# Side-chain changes in a minibinder against a bacterial nucleotidase

## The covered surface

The binder covers a patch of a bacterial nucleotidase where a short helical stretch with an exposed leucine lies near loops and helix ends rich in charged residues. The binder is 63 residues long and meets this surface with helix 1, the end of helix 2 and the following loop.

Target sequence: MPESVLGIDFGRVIEGGLGTDEAADTSFLGSSLEEAMESPATPGAFEVIPRLVELFEGRVWIISKCGEETQRKTVAWLDRHDFYGRTGLPRGNVRFCRERAEKAVHCRDLGITHMIDDRLDVHRAIREVVPHLYLFGPQDGEIPDWVVHTPDWSAVEAVLTATPAC

Starting binder: QPTENEREGDRAYRAFVKHRGGRRLDLNDPADIEAFREWLVDSFDPEYDPAPYLAYLREREAQ

All structures and changes in binding described here come from a computer model assessing predicted interfaces, and none is measured. Each mutant is compared with the reference, the best design up to that point, which is initially the starting binder. Changes are always made in the binder.

## Helix contacts and the charged patch

In simulations of the complex, the S43Y mutant is predicted to bind far less favorably than the reference. Binder S43, at the end of helix 2, makes a hydrogen bond involving the backbone with target T70. The tyrosine mutant cannot be placed reliably on the target, so its contacts are unknown, but a plausible inference is that the site has no room for a ring.

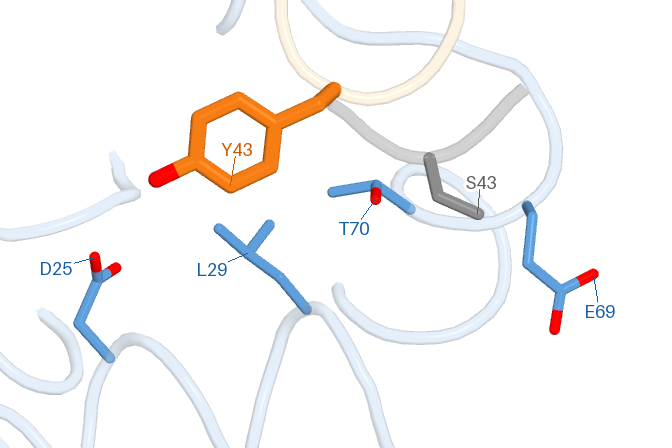
S43Y laid onto the reference pose near target D25, L29, E69 and T70, with the old side chain gray, the new one orange and target residues blue. These views use one predicted model apiece and draw its polar contacts as dashes; the text goes by what most predictions agree on, which may be fewer bonds.

Taken on its own, E8Q appears binding-neutral in the model. Binder E8, in helix 1, only grazes target R12 and R119, and glutamine stays at the fringe of R119. Binder R11 and A15 lose their packing on target D25 and T26, respectively, without evident cost. The glutamate's charge seems to contribute little.

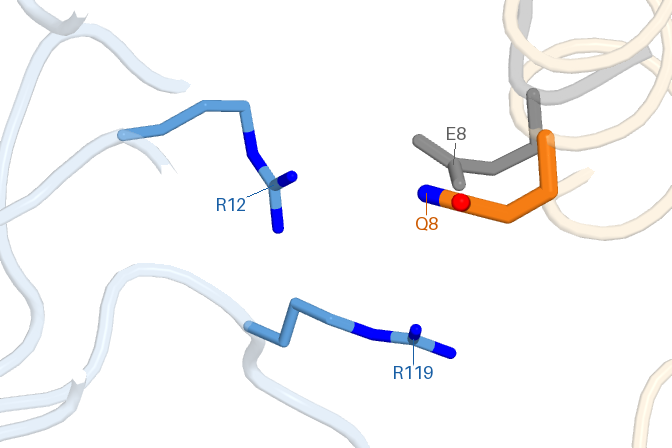
E8Q with target R12 and R119.

What H19Q does is reduce predicted binding. Binder H19, late in helix 1, rests against target G30 and forms a main-chain hydrogen bond with it. Glutamine preserves both interactions, so the contacts leave the decline unexplained.

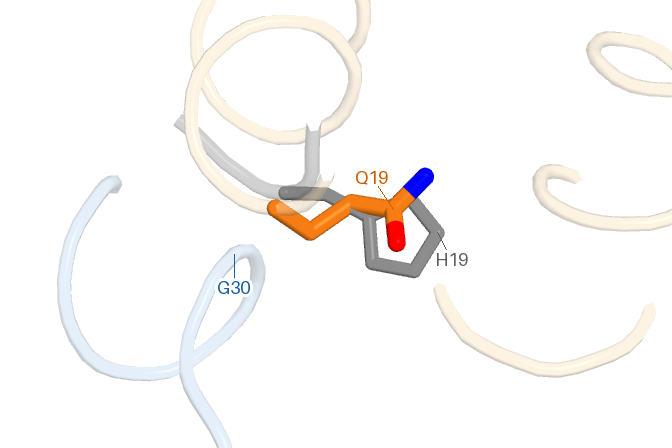
H19Q with target G30.

The D45A mutant is predicted to bind less favorably than the reference. Binder D45, in the loop after helix 2, forms salt bridges with target K65 and R119. Alanine hardly reaches K65, and neighboring binder P46 loses its packing on target C66. The likely cost is that the bridges disappear with almost nothing in their place.

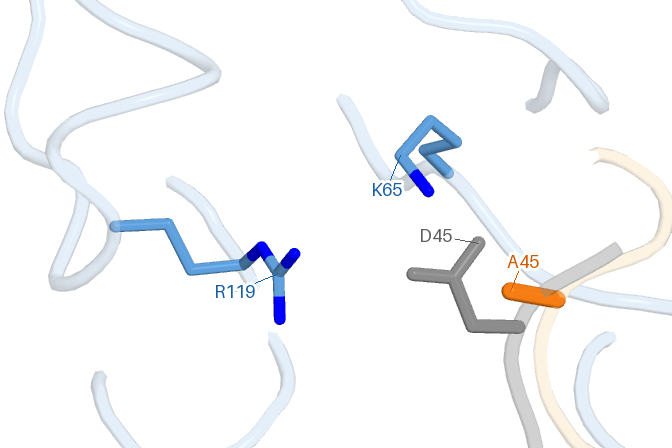
D45A with target K65 and R119.

By itself, E8Y appears to make little difference to computed binding. Tyrosine replaces the glutamate's glancing contacts with packing and a hydrogen bond on target R119, while binder A15 loses its packing on target T26. Added contact does not necessarily bring a net gain.

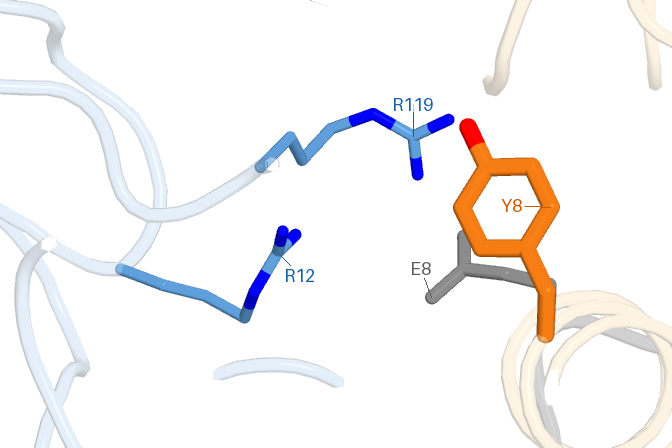
E8Y with target R12 and R119.

The effect of E8D is to boost predicted binding. Although shorter than glutamate, aspartate forms a salt bridge with target R119, and binder E4 gains one with the same arginine. In exchange, binder D45 gives up its bridge to R119 and binder R11 stops packing on target D25. Given the neutral glutamine and tyrosine results, the benefit probably comes from a negative charge held in the right position. E8D is carried forward, and this mutant becomes the reference.

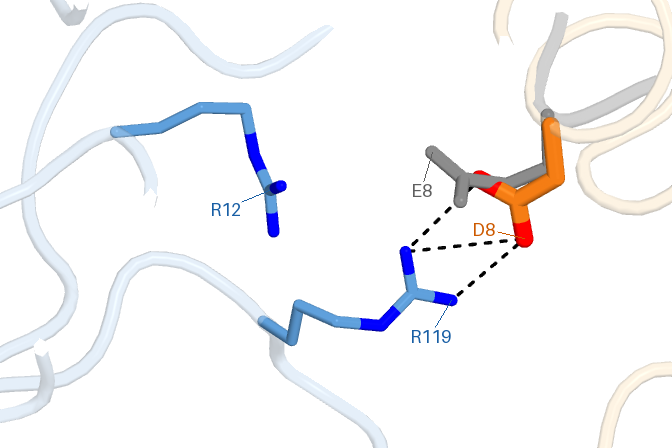
E8D with target R12 and R119.

## Around target L29 and K65

In the modelled complex, the A15G mutant is expected to bind less favorably than the new reference. Binder A15, in helix 1, sets its methyl group against target T26 and L29, whereas glycine only brushes target T26 and G30. The change probably removes useful nonpolar contact, and glycine also tends to destabilize helices.

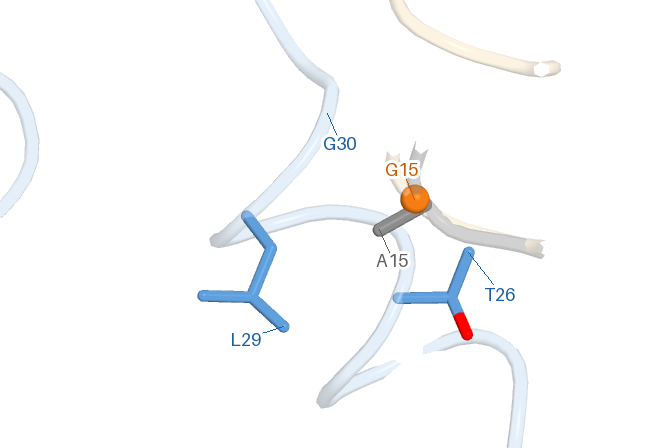
A15G with target T26, L29 and G30.

On its own, A15L appears to disfavor predicted binding strongly. Leucine still packs on target T26 and L29, but binder W39 and F44 lose contact with L29, and binder K18 with target S27. A new main-chain hydrogen bond between binder D42 and target T70 does not compensate. The larger side chain seems to wedge its neighbors away from the target.

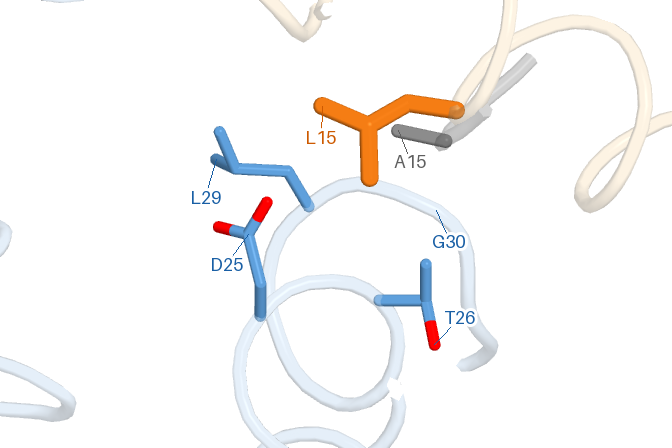
A15L with target D25, T26, L29 and G30.

S43Y, now made in the E8D background, again sharply reduces predicted binding. The reference serine is hydrogen-bonded to target T70, and the tyrosine mutant once more yields no trustworthy arrangement of the complex. The improvement in helix 1 does not make this change tolerable.

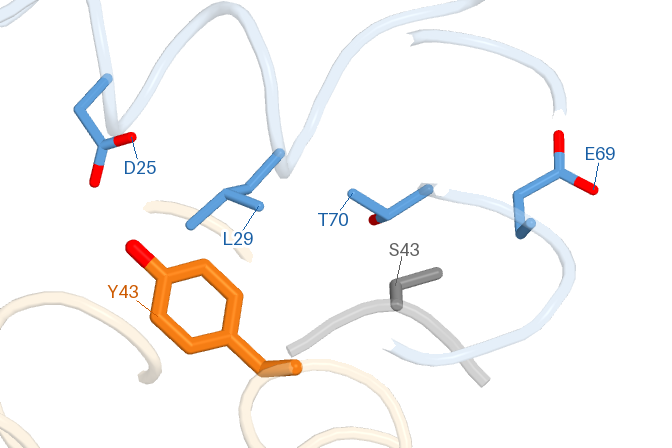
S43Y laid onto the E8D reference pose near target D25, L29, E69 and T70.

In simulations, the E47D mutant is predicted to bind less favorably than the reference. Binder E47, in the loop, forms salt bridges with target K65 and R100, hydrogen-bonds to the R100 backbone, and packs on R100 and the like-charged target E99. Aspartate retains all of these. Its shorter reach may strain their geometry, though the contacts themselves do not show why it fares worse.

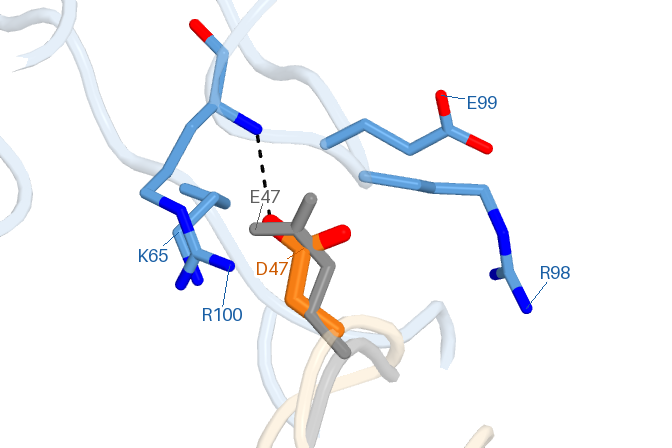
E47D with target K65, R98, E99 and R100.

Taken alone, A15V appears to disfavor binding heavily in the model. Valine keeps the alanine's packing on target L29 but not on T26. As with leucine, binder K18 leaves target S27, and binder W39 and F44 leave L29. With glycine apparently too small and both branched residues too large, the site seems sized for a methyl group.

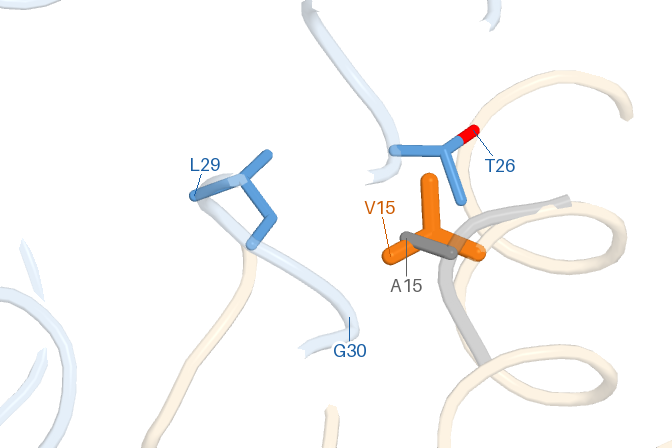
A15V with target T26, L29 and G30.

## The ends of the helices

What E4R does is lower predicted binding. Binder E4, near the start of helix 1, lies close to the acidic target D121 but forms a salt bridge with target R119. Arginine replaces that bridge with a close approach of positive charges, and binder W39 loses its packing on target L29. The charge reversal beside R119 is the likely cause.

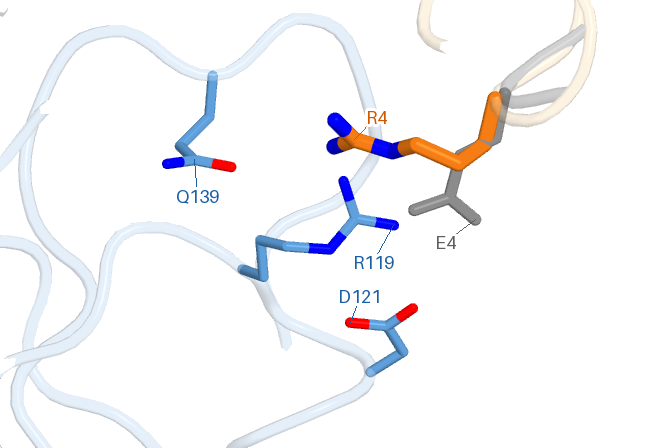
E4R with target R119, D121 and Q139.

In the simulated complex, the D42N mutant is expected to bind about as favorably as the reference. Binder D42, near the end of helix 2, makes main-chain hydrogen bonds with target E68 and E69, and asparagine does the same. These bonds need no side-chain charge, which may explain the tolerance.

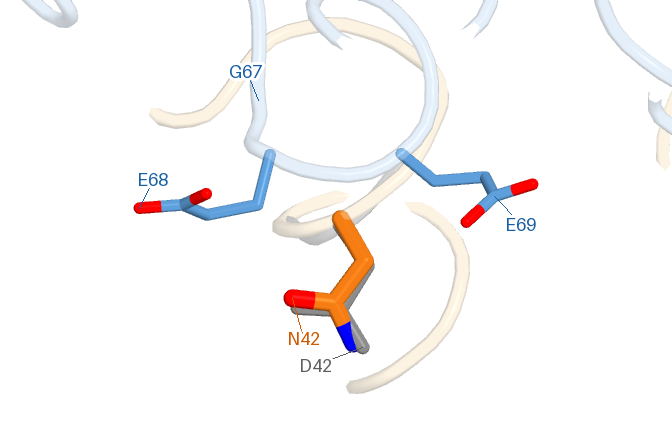
D42N with target G67, E68 and E69.

As a single change, F44L appears to disfavor computed binding strongly. Binder F44 ends helix 2 and packs on target L29. Leucine keeps that contact and adds a main-chain hydrogen bond to target G67, while binder V41 and S43 gain contacts with target R98 and E69, respectively. However, binder W39 comes away from L29 and binder P46 from target C66. The aromatic ring may support the shape of this region in a way that leucine cannot.

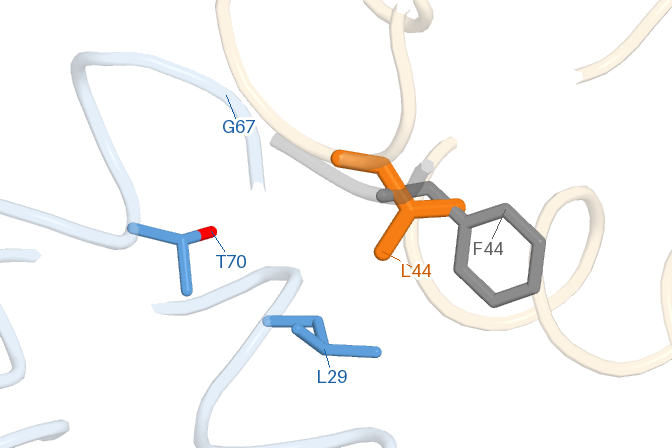
F44L with target L29, G67 and T70.

The effect of K18S is to weaken predicted binding. Binder K18, late in helix 1, lies along target S27, G30 and S31 and forms a salt bridge with target E35. Serine makes only slight contact with G30, and binder W39 loses its packing on target L29. Lysine's length probably matters here, and its charge may too, but this mutant removes both at once.

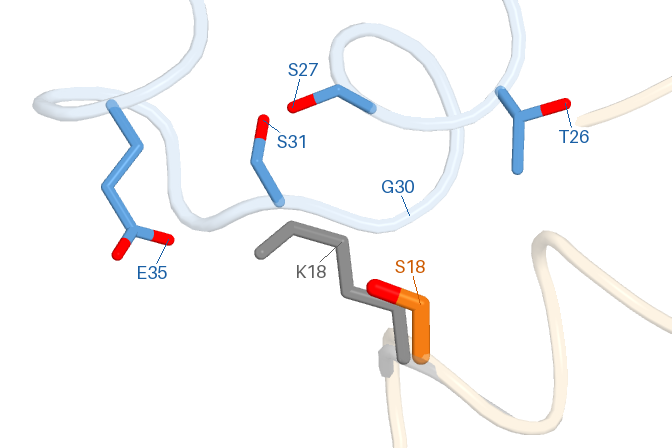
K18S with target T26, S27, G30, S31 and E35.

## The binder loop and the middle of helix 1

In simulations, the P46M mutant is predicted to bind less favorably than the reference. Binder P46 nestles against target C66, G67 and R98. Methionine retains only R98, and a new hydrogen bond between binder V41 and that arginine does not make up the difference. Proline's compact ring probably fits this surface better and may also stiffen the loop.

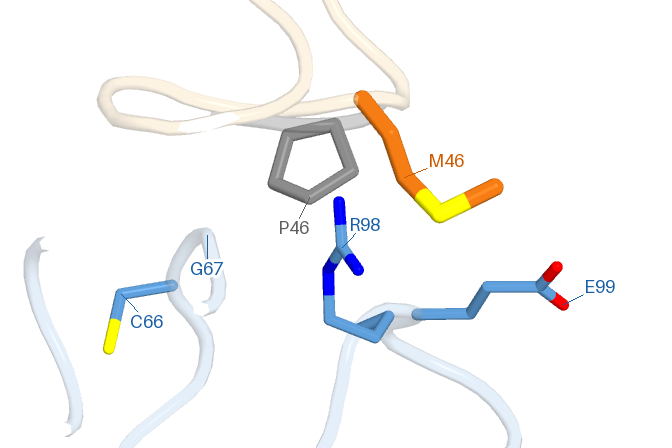
P46M with target C66, G67, R98 and E99.

On its own, E47W appears highly unfavorable for predicted binding. Tryptophan packs on target E99 but loses the glutamate's salt bridges to target K65 and R100 and its hydrogen bond to the R100 backbone. Together with the milder decline for aspartate, this suggests that the site needs a carboxylate and prefers glutamate's reach.

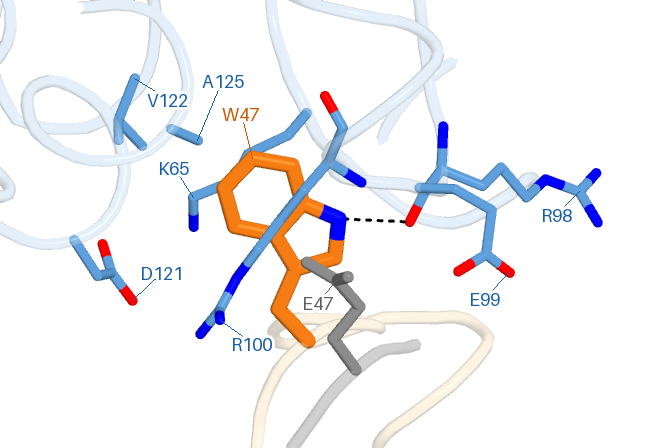
E47W with target K65, R98, E99, R100 and D121.

What D45I does is raise predicted binding. In the reference, binder D45 has a salt bridge only to target K65, and isoleucine packs on that lysine instead. Binder R11 gains packing on target L29, and binder F44 a main-chain hydrogen bond to target G67. Meanwhile, binder E4 loses its bridge to target R119, and binder A15 and W39 lose packing on target T26 and L29, respectively.

Lysine has a long nonpolar stem, which isoleucine may be large enough to cover where alanine is not. That comparison is imperfect, since D45A was made in the starting binder, where the aspartate also bridges R119. D45I is carried forward with E8D as the new reference.

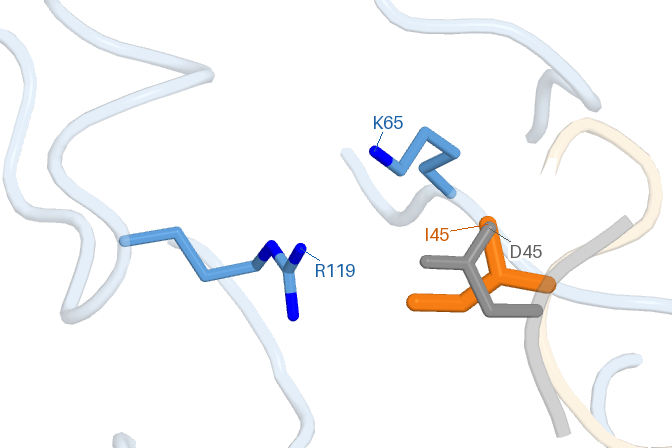
D45I with target K65 and R119.

In the modelled complex, the R11M mutant is expected to bind less favorably than this reference. Binder R11, in the middle of helix 1, forms a salt bridge with target D25 and packs on target R12 and L29, despite lying near the positive charges of target R12 and R119. Methionine keeps only the R12 packing, although binder K18 and W39 regain contact with target S31 and L29, respectively. The lost bridge and packing seem to outweigh any relief from repulsion.

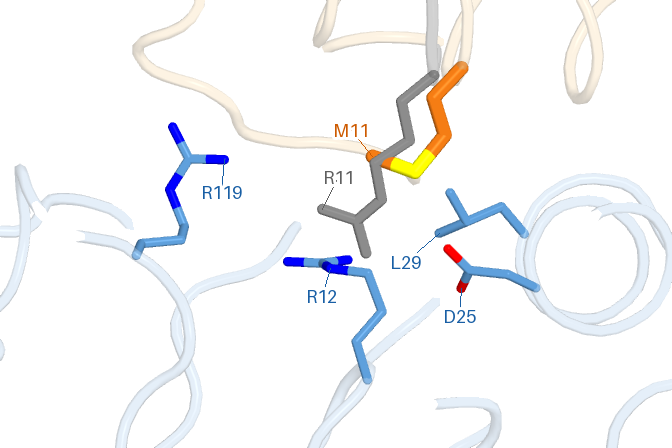
R11M with target R12, D25, L29 and R119.

## What the target wants from a binder

The best design combines E8D and D45I. Its interface is modelled with confidence, and it is predicted to bind far more favorably than the starting binder.

Final binder: QPTENERDGDRAYRAFVKHRGGRRLDLNDPADIEAFREWLVDSFIPEYDPAPYLAYLREREAQ

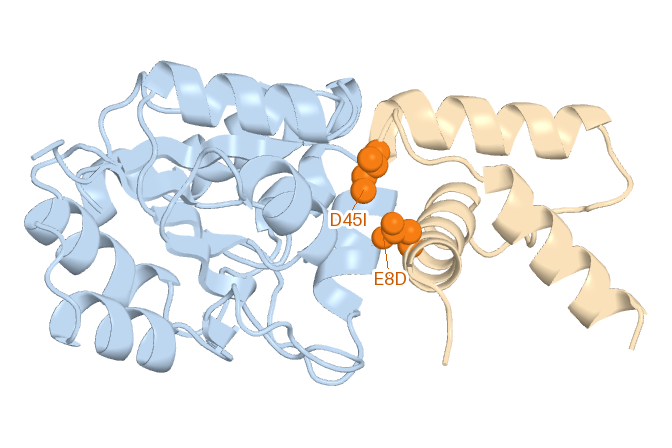
The final complex, with the target pale blue, the binder pale orange and the changed side chains, D8 and I45, as orange spheres.

The predictions favor a close fit around target L29, with alanine at binder position 15, phenylalanine at 44 and arginine at 11, which also pairs with target D25. Along the neighboring surface around target G30, they prefer the long lysine at binder position 18 and histidine at 19.

The target's basic residues favor well-placed acids: aspartate at binder position 8 for R119, and glutamate at 47 for K65 and R100. Glutamate is also preferred to arginine at binder position 4, where it pairs with target R124 in the final design. Target K65 accepts nonpolar packing from isoleucine at binder position 45, while proline at 46 fits target C66, G67 and R98. Binder position 42 meets the target through its main chain and tolerates either aspartate or asparagine.

Above all, the predictions argue against larger side chains at binder position 15, tyrosine in place of the small serine at 43, leucine at 44 and tryptophan at 47. They also disfavor trimming a contacting side chain so far that it scarcely reaches the target.